The target is a Barwin domain-containing protein from Cutaneotrichosporon.

Target sequence: MLAKTIIAAAFAGLAVAAPQRFQKKAQVDDWSVKNSVATWYDLDSYEENDGYPNQVYCNSDRYHNDSPIAAIKGGKNFCGQMIRVTNKATGNSVEVPIMDECGGCSHANQVDLPKSIWNELNAGVSTGQLDIEWQFI

Starting binder sequence: MEEIKIEISPDLSAVVFPVSDKNPNLFLVMLIHGGKPRAFEVEVDKDDPDYKEKIKEKIKKKL

The two are predicted to dock like this:
């Protein structure tokens, strides 16, 4: 049965003979979160951190608005795992570790990014919630 | 939104969340399979009394 997987005649790619192949992609493309948003939070704000800025769930290190990290719902289960977050309008991405549990996420598939990281990814596309895809890498 | 744990096998469990009230049949699934974290979304009827088993079957099919 594996002959089917090497028949790689998958796509318009004419030169399927290229290295590609093989079983690549058939698995990776199915493991993504496709219709979500990125929001931002202010890690330097005393108000958002109840007087203790820079605290995250996954460790005791101090992080700031320009720290390349992420918070997700359920993030406490995936501390340190890398995700790629892609701006759907531009195709630009950031790759960051999950370091925090998002307690205030209104959508479970949402990614909450430090303010400067969100601004960099957003690149002026959205004023509040940026349409993204994301995946573990 | 409440975390749901779904045991796929004795050594594999998934963490599952309903995504939002506005899309009540959509669920985020996250798990570690083969040492790799994975995430994807599934759609099942949230009012189906067997919805957790249906999510489990969709995870198994994807694996």
């Amino acid at each position: 049965m594996l002959a089917k997987t090497i028949i790689a005649a998958a796509f318009a790619g004419l030169a399927v003979a290229a290295p590609q192949r093989f079983q690549k992609k058939a698995q990776v493309d199915d493991w993504s979160v496709k219709n979500s948003v990125a929001t931002w939070y202010d890690l330097d704000s005393y108000e958002e951190n109840d007087g203790y800025p820079n605290q995250v769930y996954c460790n005791s290190d101090r992080y700031h608005n320009d720290s390349p990290i992420a918070a997700i719902k359920g993030g406490k289960n995936f501390c340190g795992q890398m995700i790629r977050v892609t701006n759907k309008a531009t195709g630009n991405s950031v790759e960051v570790p999950i370091m925090d549990e998002c307690g205030g996420c209104s959508h479970a598939n949402q990614v909450d990014l430090p303010k400067s990281i969100w601004n960099e990814l957003n690149a002026g596309v959205s004023t509040g919630q940026l349409d993204i895809e994301w995946q573990f890498i | 939104m409440e975390e749901i744990k779904i045991e796929i096998s004795p050594d594999l469990s998934a963490v599952v969340f309903p995504v939002s009230d506005k899309n009540p049949n959509l669920f985020l699934v996250m798990l570690i399979h083969g040492g790799k974290p994975r995430a994807f979304e599934v759609e099942v009827d949230k009012d189906d009394p067997d919805y957790k088993e249906k999510i489990k079957e969709k995870i198994k099919k994807k694996l």

All structures here are computed rather than measured, and each change in binding reflects how a structure prediction model rates that variant's interface.

## Trial 1: M30→W

The mutation M30→W, in the binder's third strand, is predicted to weaken binding. Methionine lies against a hydrophobic patch formed by the target's I72, F78 and F136, whereas tryptophan reaches only F78. The binder's F17 and I32 also lose contacts, which suggests that the rigid indole fits poorly where a flexible chain could settle. The starting design remains the parent sequence.

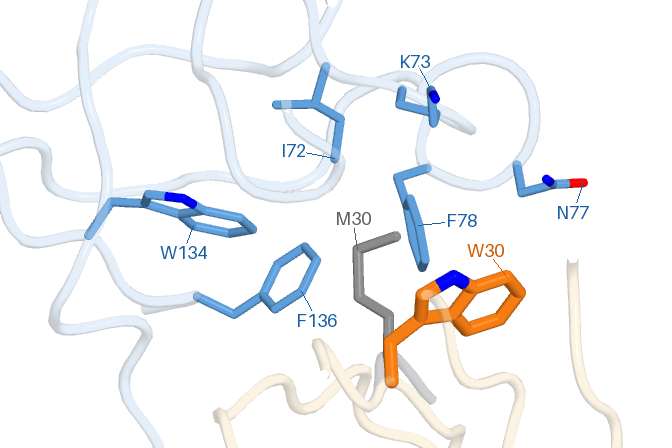
M30→W near target I72, F78 and F136, with the old side chain in gray, the new one in orange and the target's residues in blue. Here and below, any dashes link polar atoms that lie close in one sampled model; a bond that most other predictions lack is treated as absent in the text.

## Trial 2: R38→K and A39→Y

With R38→K and A39→Y together in the fourth strand, computed binding goes down sharply. Lysine keeps arginine's contact with target W31. Tyrosine still meets target W134 and F136 and adds V33, but alanine's backbone hydrogen bond to target S32 is gone. The ring may push the two backbones apart, though neither mutation is tested alone. Both are dropped.

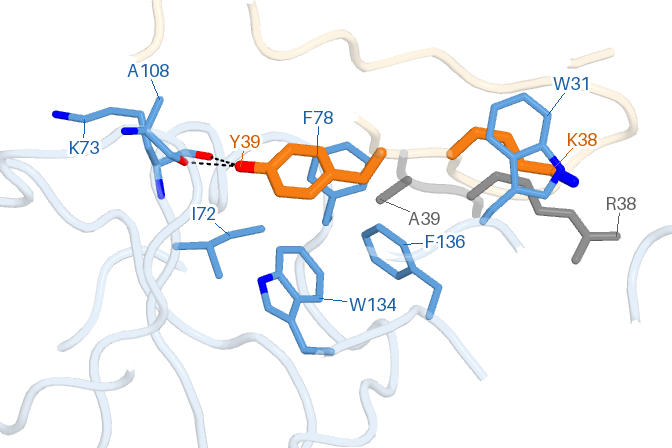
R38→K and A39→Y, with target W31, W134 and F136.

## Trial 3: E41→W

Placing E41→W in the fourth strand makes the design much less likely to bind, by the model. Tryptophan stays against target V33 and N109 but gives up glutamate's hydrogen bond to N109. Nearby, the binder's A39 loses its backbone bond to target S32. Lost polar pairing and added bulk probably both contribute, and E41 stays.

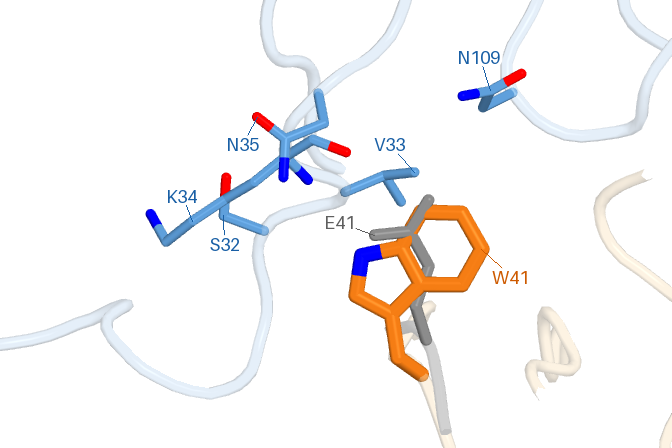
E41→W beside target V33 and N109.

## Trial 4: V19→W and R38→F

The modelled interaction gets weaker when V19→W, in a binder loop, is combined with R38→F in the fourth strand. Tryptophan preserves valine's backbone hydrogen bond to target A108 and its contact with N109, but no longer touches H107. Phenylalanine rests on target W31, as arginine does. This trial cannot divide the cost between them, and neither is kept.

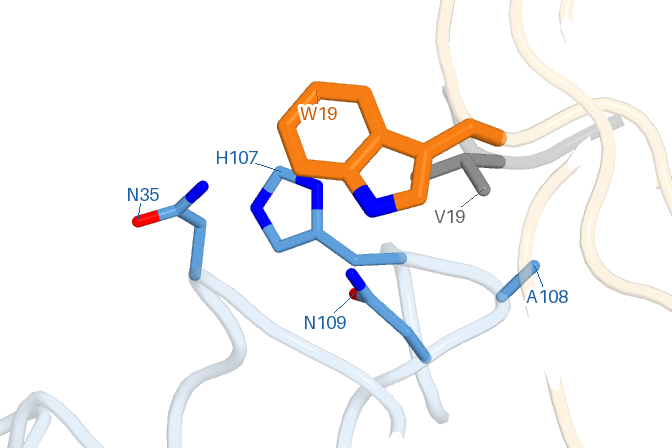
V19→W next to target H107, A108 and N109.

## Trial 5: E3→R and V15→A

E3→R in the binder's opening loop and V15→A in its second strand are predicted to be very harmful. In the parent sequence, E3 hydrogen-bonds to target N77 and V15 grazes the same residue. The variant has no reliable docked position, so its contacts cannot be read. A positive charge near target K76 is a plausible problem, but the pair leaves that unproven. Both are discarded.

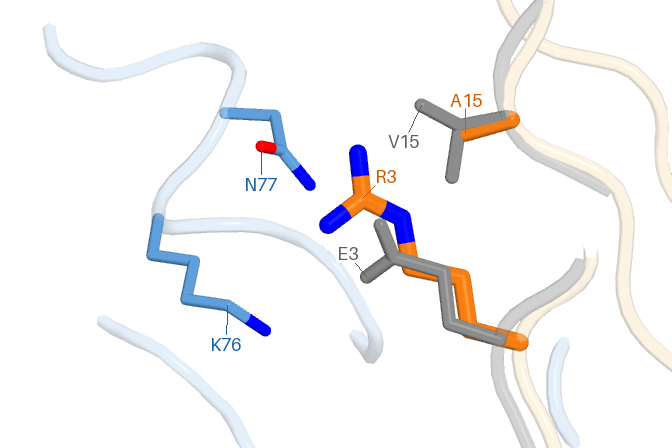
E3→R and V15→A laid onto the parent sequence's pose, beside target K76 and N77.

## Trial 6: R38→Y

On its own, R38→Y in the fourth strand is predicted to strengthen binding. Both side chains lie against target W31, but an aromatic ring probably offers the indole a better partner than arginine does. Elsewhere, the binder's V15 comes into contact with target N77, while its L28 and E41 lose target V33 and its L31 loses W31. This variant becomes the parent sequence.

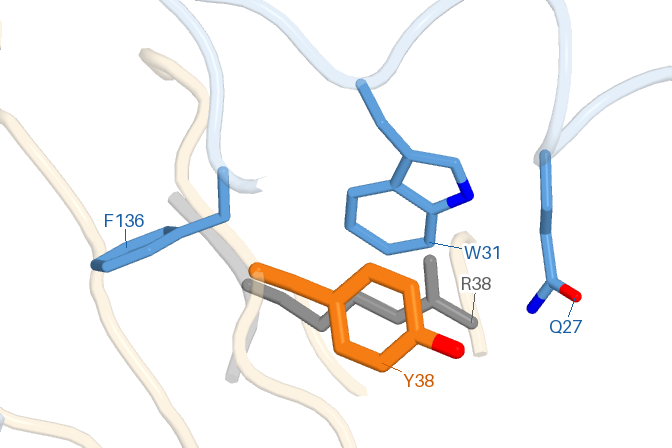
R38→Y with target Q27, W31 and F136.

## Trial 7: Y38→F and K62→R

Computed binding is essentially unchanged by Y38→F in the fourth strand plus K62→R in the binder's helix. Both positions keep their contact with target W31, and arginine adds a hydrogen bond to the backbone of target D30. However, the binder's A39 loses its bond to S32 and its L63 leaves W31. These shifts may cancel, and the parent sequence stands.

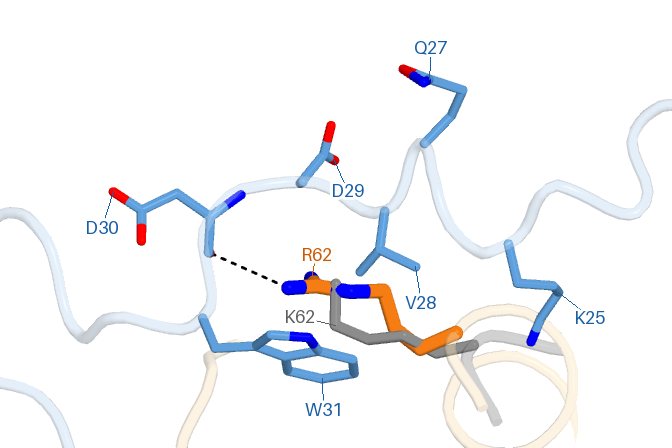
K62→R near target D29, D30 and W31.

## Trial 8: L31→W and Y38→I

Pairing L31→W in the third strand with Y38→I in the fourth sends computed binding down. The parent's leucine only brushes target F78, whereas the new tryptophan meets the target's own W31, which isoleucine also touches. The binder's F40 and L63 both lose that target residue. Crowding or the missing ring at position 38 could be responsible, and neither mutation goes forward.

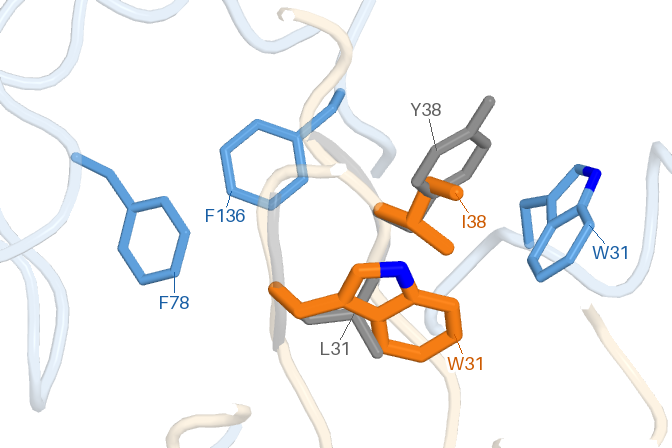
L31→W and Y38→I with target W31, F78 and F136.

## Trial 9: M30→L

The third-strand mutation M30→L leaves the design less likely to bind, by the model. Leucine retains target F78 but loses I72 and F136. It is hydrophobic like methionine, but shorter and branched, so it probably cannot span the patch. M30 is retained.

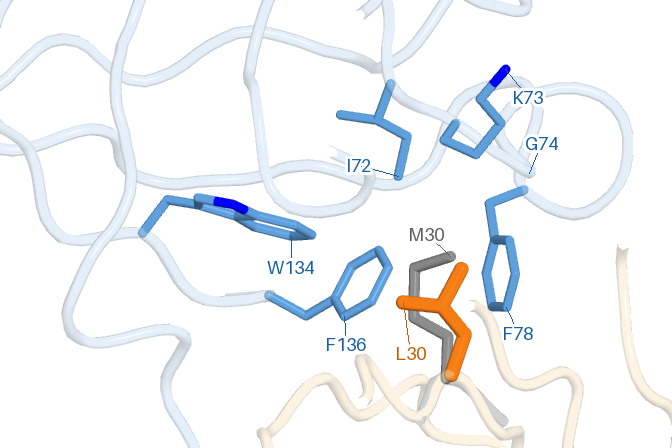
M30→L among target I72, F78 and F136.

## Trial 10: I32→V and A39→R

The modelled interaction gets far weaker with I32→V in the third strand and A39→R in the fourth. In the parent sequence, I32 touches target F78, while A39 bonds to the backbone of S32 and sits against W134 and F136. The model cannot place the variant with any certainty. A long, charged side chain may suit alanine's aromatic surroundings badly, although trimming I32 could also matter. Both are set aside.

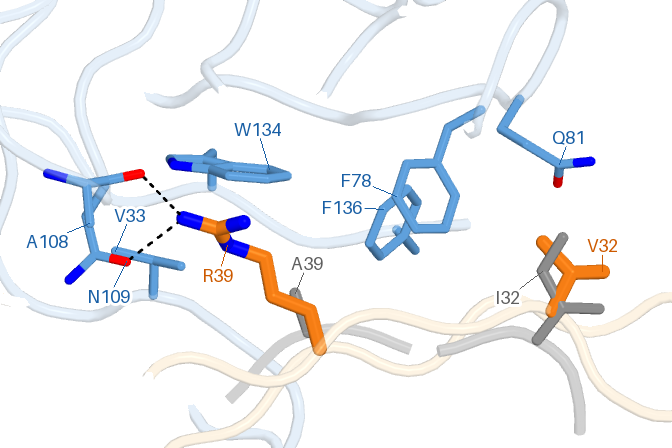
I32→V and A39→R with target F78, W134 and F136.

## Trial 11: E3→A

E3→A, in the opening loop, is predicted to weaken binding greatly. In the current parent sequence, glutamate forms a salt bridge with target K76, while alanine makes no lasting contact with the target. The binder's V15 also loses N77. Because this mutation stands alone, it points to the acidic side chain as an important anchor, and E3 is kept.

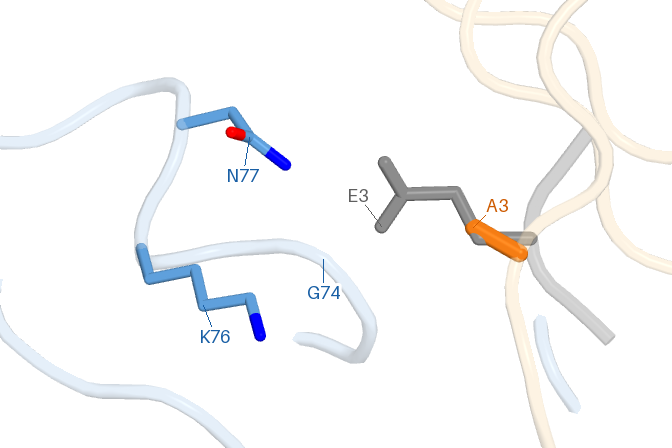
E3→A beside target G74, K76 and N77.

## Trial 12: M30→F

Another third-strand mutation, M30→F, is predicted to be harmful. Phenylalanine reaches target I72, F78 and F136 just as methionine does. Yet the salt bridge from binder E3 to K76 disappears, along with the contacts from V15 to N77 and from F17 to G74. The ring seems to fill the patch at its neighbors' expense, so methionine stays.

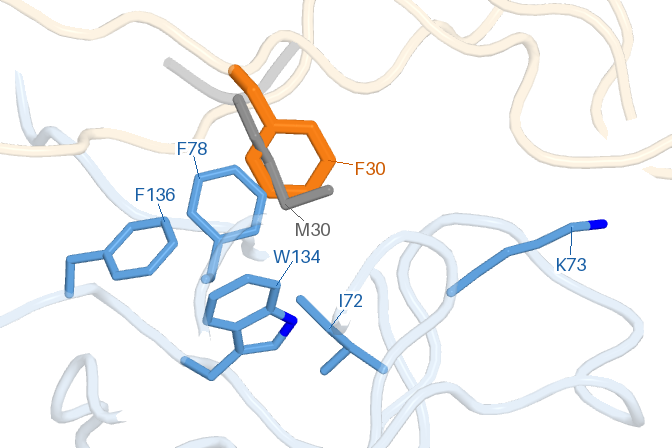
M30→F with target I72, F78 and F136.

## Trial 13: P18→K

In the second strand, P18→K is predicted to be harmless, with no real gain. Proline and lysine each make only glancing contact with target A108, so this side chain appears to contribute little to the interface. The parent sequence is unchanged.

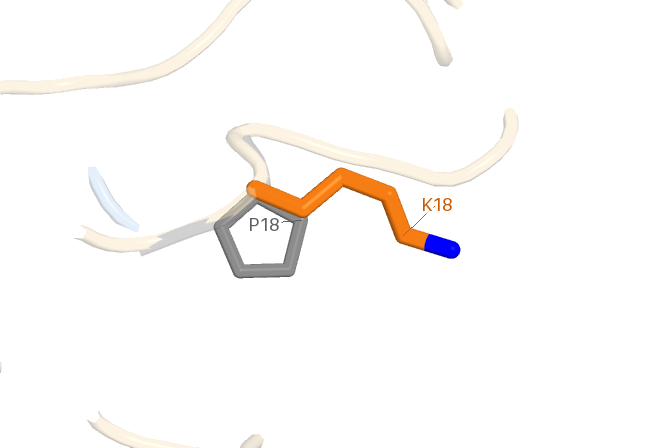
P18→K, with no target residue close enough to be drawn.

## Trial 14: M1→Q and F40→V

Computed binding goes up with M1→Q at the binder's N-terminus and F40→V in the fourth strand. Glutamine gives up methionine's contact with target K73, keeps H107 and A108, and hydrogen-bonds to the backbone of S106. Valine still touches target W31, and the binder's L31 and E41 regain W31 and V33, respectively. Either the new polar bond or extra room around W31 could explain the gain. Both mutations enter the parent sequence.

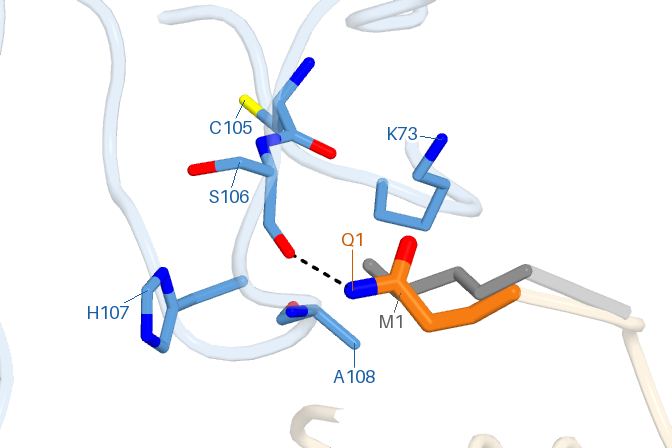
M1→Q near target K73, S106, H107 and A108.

## Trial 15: E3→Q and A39→K

Combining E3→Q in the opening loop with A39→K in the fourth strand makes binding much less likely, by the model. Neutral glutamine cannot form the salt bridge and only skims target K76. Lysine stays against target W134 and F136 and hydrogen-bonds to N109 and the W134 backbone, but the backbone bond to S32 is lost. The new bonds apparently do not offset the losses, whose separate costs are unknown. Neither mutation is kept.

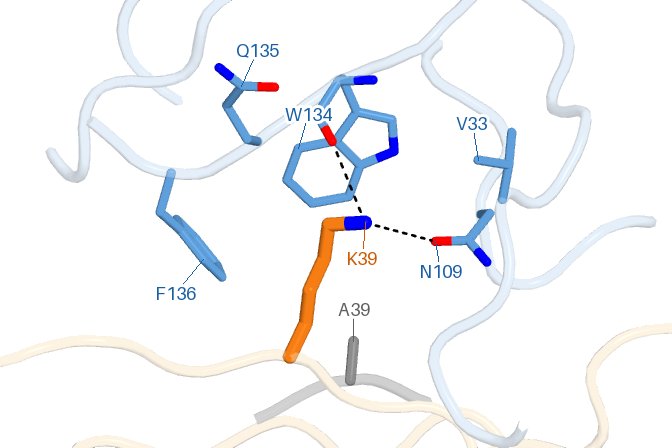
A39→K with target N109, W134 and F136.

## Trial 16: L31→A

The modelled interaction weakens with L31→A in the third strand. Leucine touches target W31 in this parent sequence, whereas alanine only grazes F78. The binder's K62 also loses its hydrogen bond to the backbone of target D30. Leucine probably helps complete the hydrophobic surface around W31, and it stays.

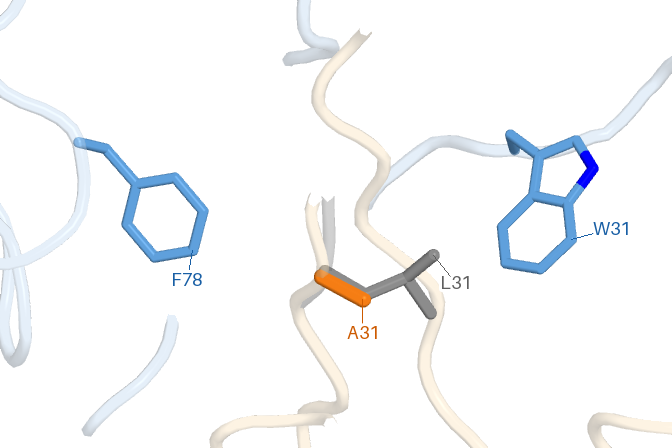
L31→A with target W31 and F78.

## Trial 17: Y38→F

Tested alone, Y38→F in the fourth strand leaves computed binding about the same. Either ring lies against target W31, so the hydroxyl appears dispensable. This also hints that V19→W was the costly mutation in trial 4, though the parent sequence differed there. Y38 remains.

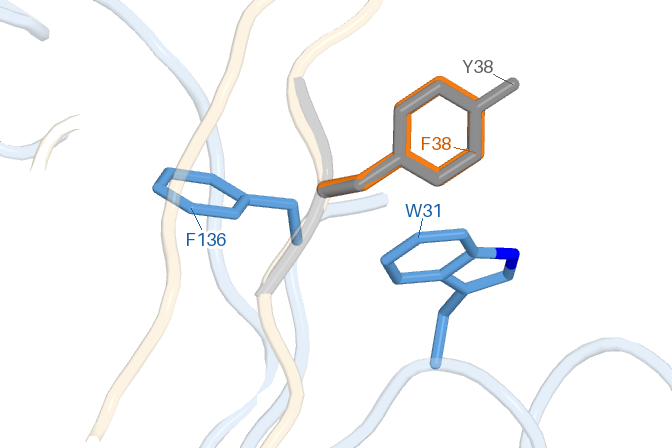
Y38→F beside target W31 and F136.

## Trial 18: P37→M and V40→N

Two fourth-strand mutations, P37→M and V40→N, are together predicted to weaken binding severely. Methionine keeps proline's contacts with target F78, Q81 and F136, and asparagine still touches W31, so the direct contacts do not explain the drop. Elsewhere, the binder's V15, I32 and K62 lose interactions. Removing proline's rigidity or placing a polar amide against the indole may unsettle the strand. Both are dropped.

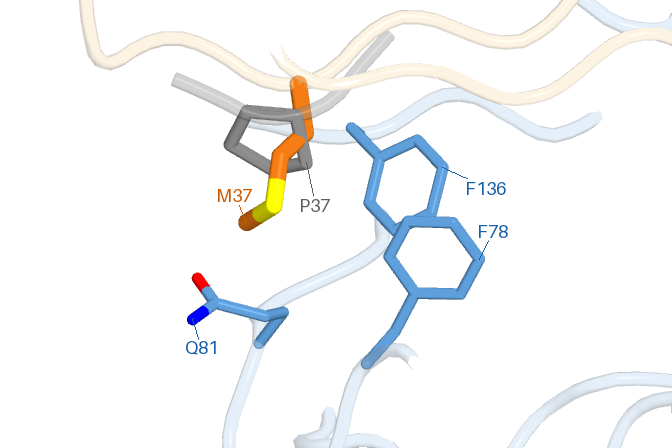
P37→M with target F78, Q81 and F136.

## Trial 19: Q1→V and V19→H

Computed binding falls steeply with the loop mutations Q1→V and V19→H. Valine at position 1 touches only target K73, giving up the hydrogen bond to S106 and the contacts with H107 and A108. Histidine loses the backbone bond to A108 and stays only loosely near that loop. The binder's D21 gains a hydrogen bond to H107 as S20 loses contact with it. Both mutations appear to loosen the hold on the same target loop, and neither is adopted.

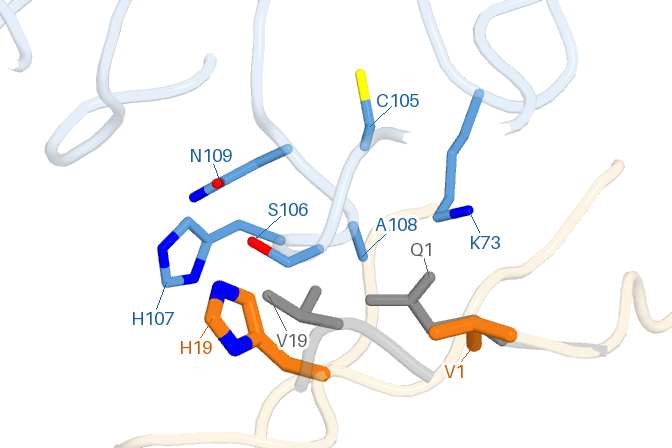
Q1→V and V19→H around target K73, S106, H107, A108 and N109.

## The final design

The best design comes from trial 14 and carries M1→Q, R38→Y and F40→V. It is predicted to bind far better than the starting design, and the model is confident in its interface.

Final binder sequence: QEEIKIEISPDLSAVVFPVSDKNPNLFLVMLIHGGKPYAVEVEVDKDDPDYKEKIKEKIKKKL

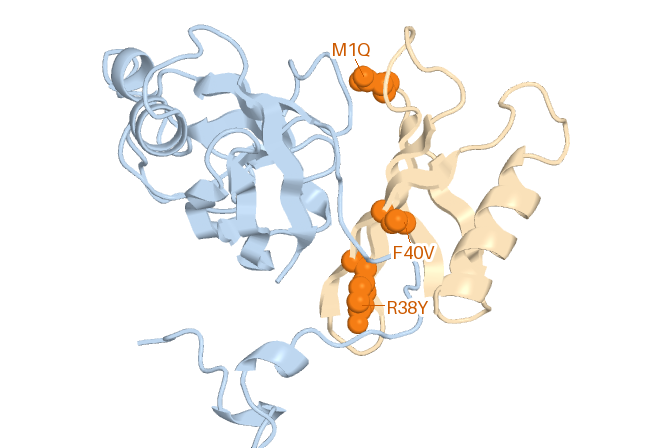
The whole final complex, with the target in pale blue, the binder in pale orange and the side chains that differ from the start as orange spheres.

## What the target wants

Around target W31, the predictions favor an aromatic ring at binder position 38, either tyrosine or phenylalanine, supported by leucine at 31. The binder's V40, I59, K62 and L63 complete that enclosure. On the hydrophobic patch of target I72, F78 and F136, they favor flexible methionine at position 30 over leucine, phenylalanine or tryptophan, with the binder's I32 and P37 alongside.

The favored polar anchors are glutamate at binder position 3, paired with target K76, and glutamate at 41, bonded to N109. Small residues at 19 and 39 go with intact backbone hydrogen bonds to target A108 and S32. Glutamine at position 1 adds a bond to the S106 backbone, though its predicted benefit is seen only together with V40.

The predictions argue against removing the charge at position 3, shrinking L31 to alanine or putting tryptophan at 41. Larger residues at 19 and 39 also fare badly, as does P37→M with V40→N, but all of that evidence comes from paired mutations. Position 18 tolerates lysine and looks like the safest place to vary.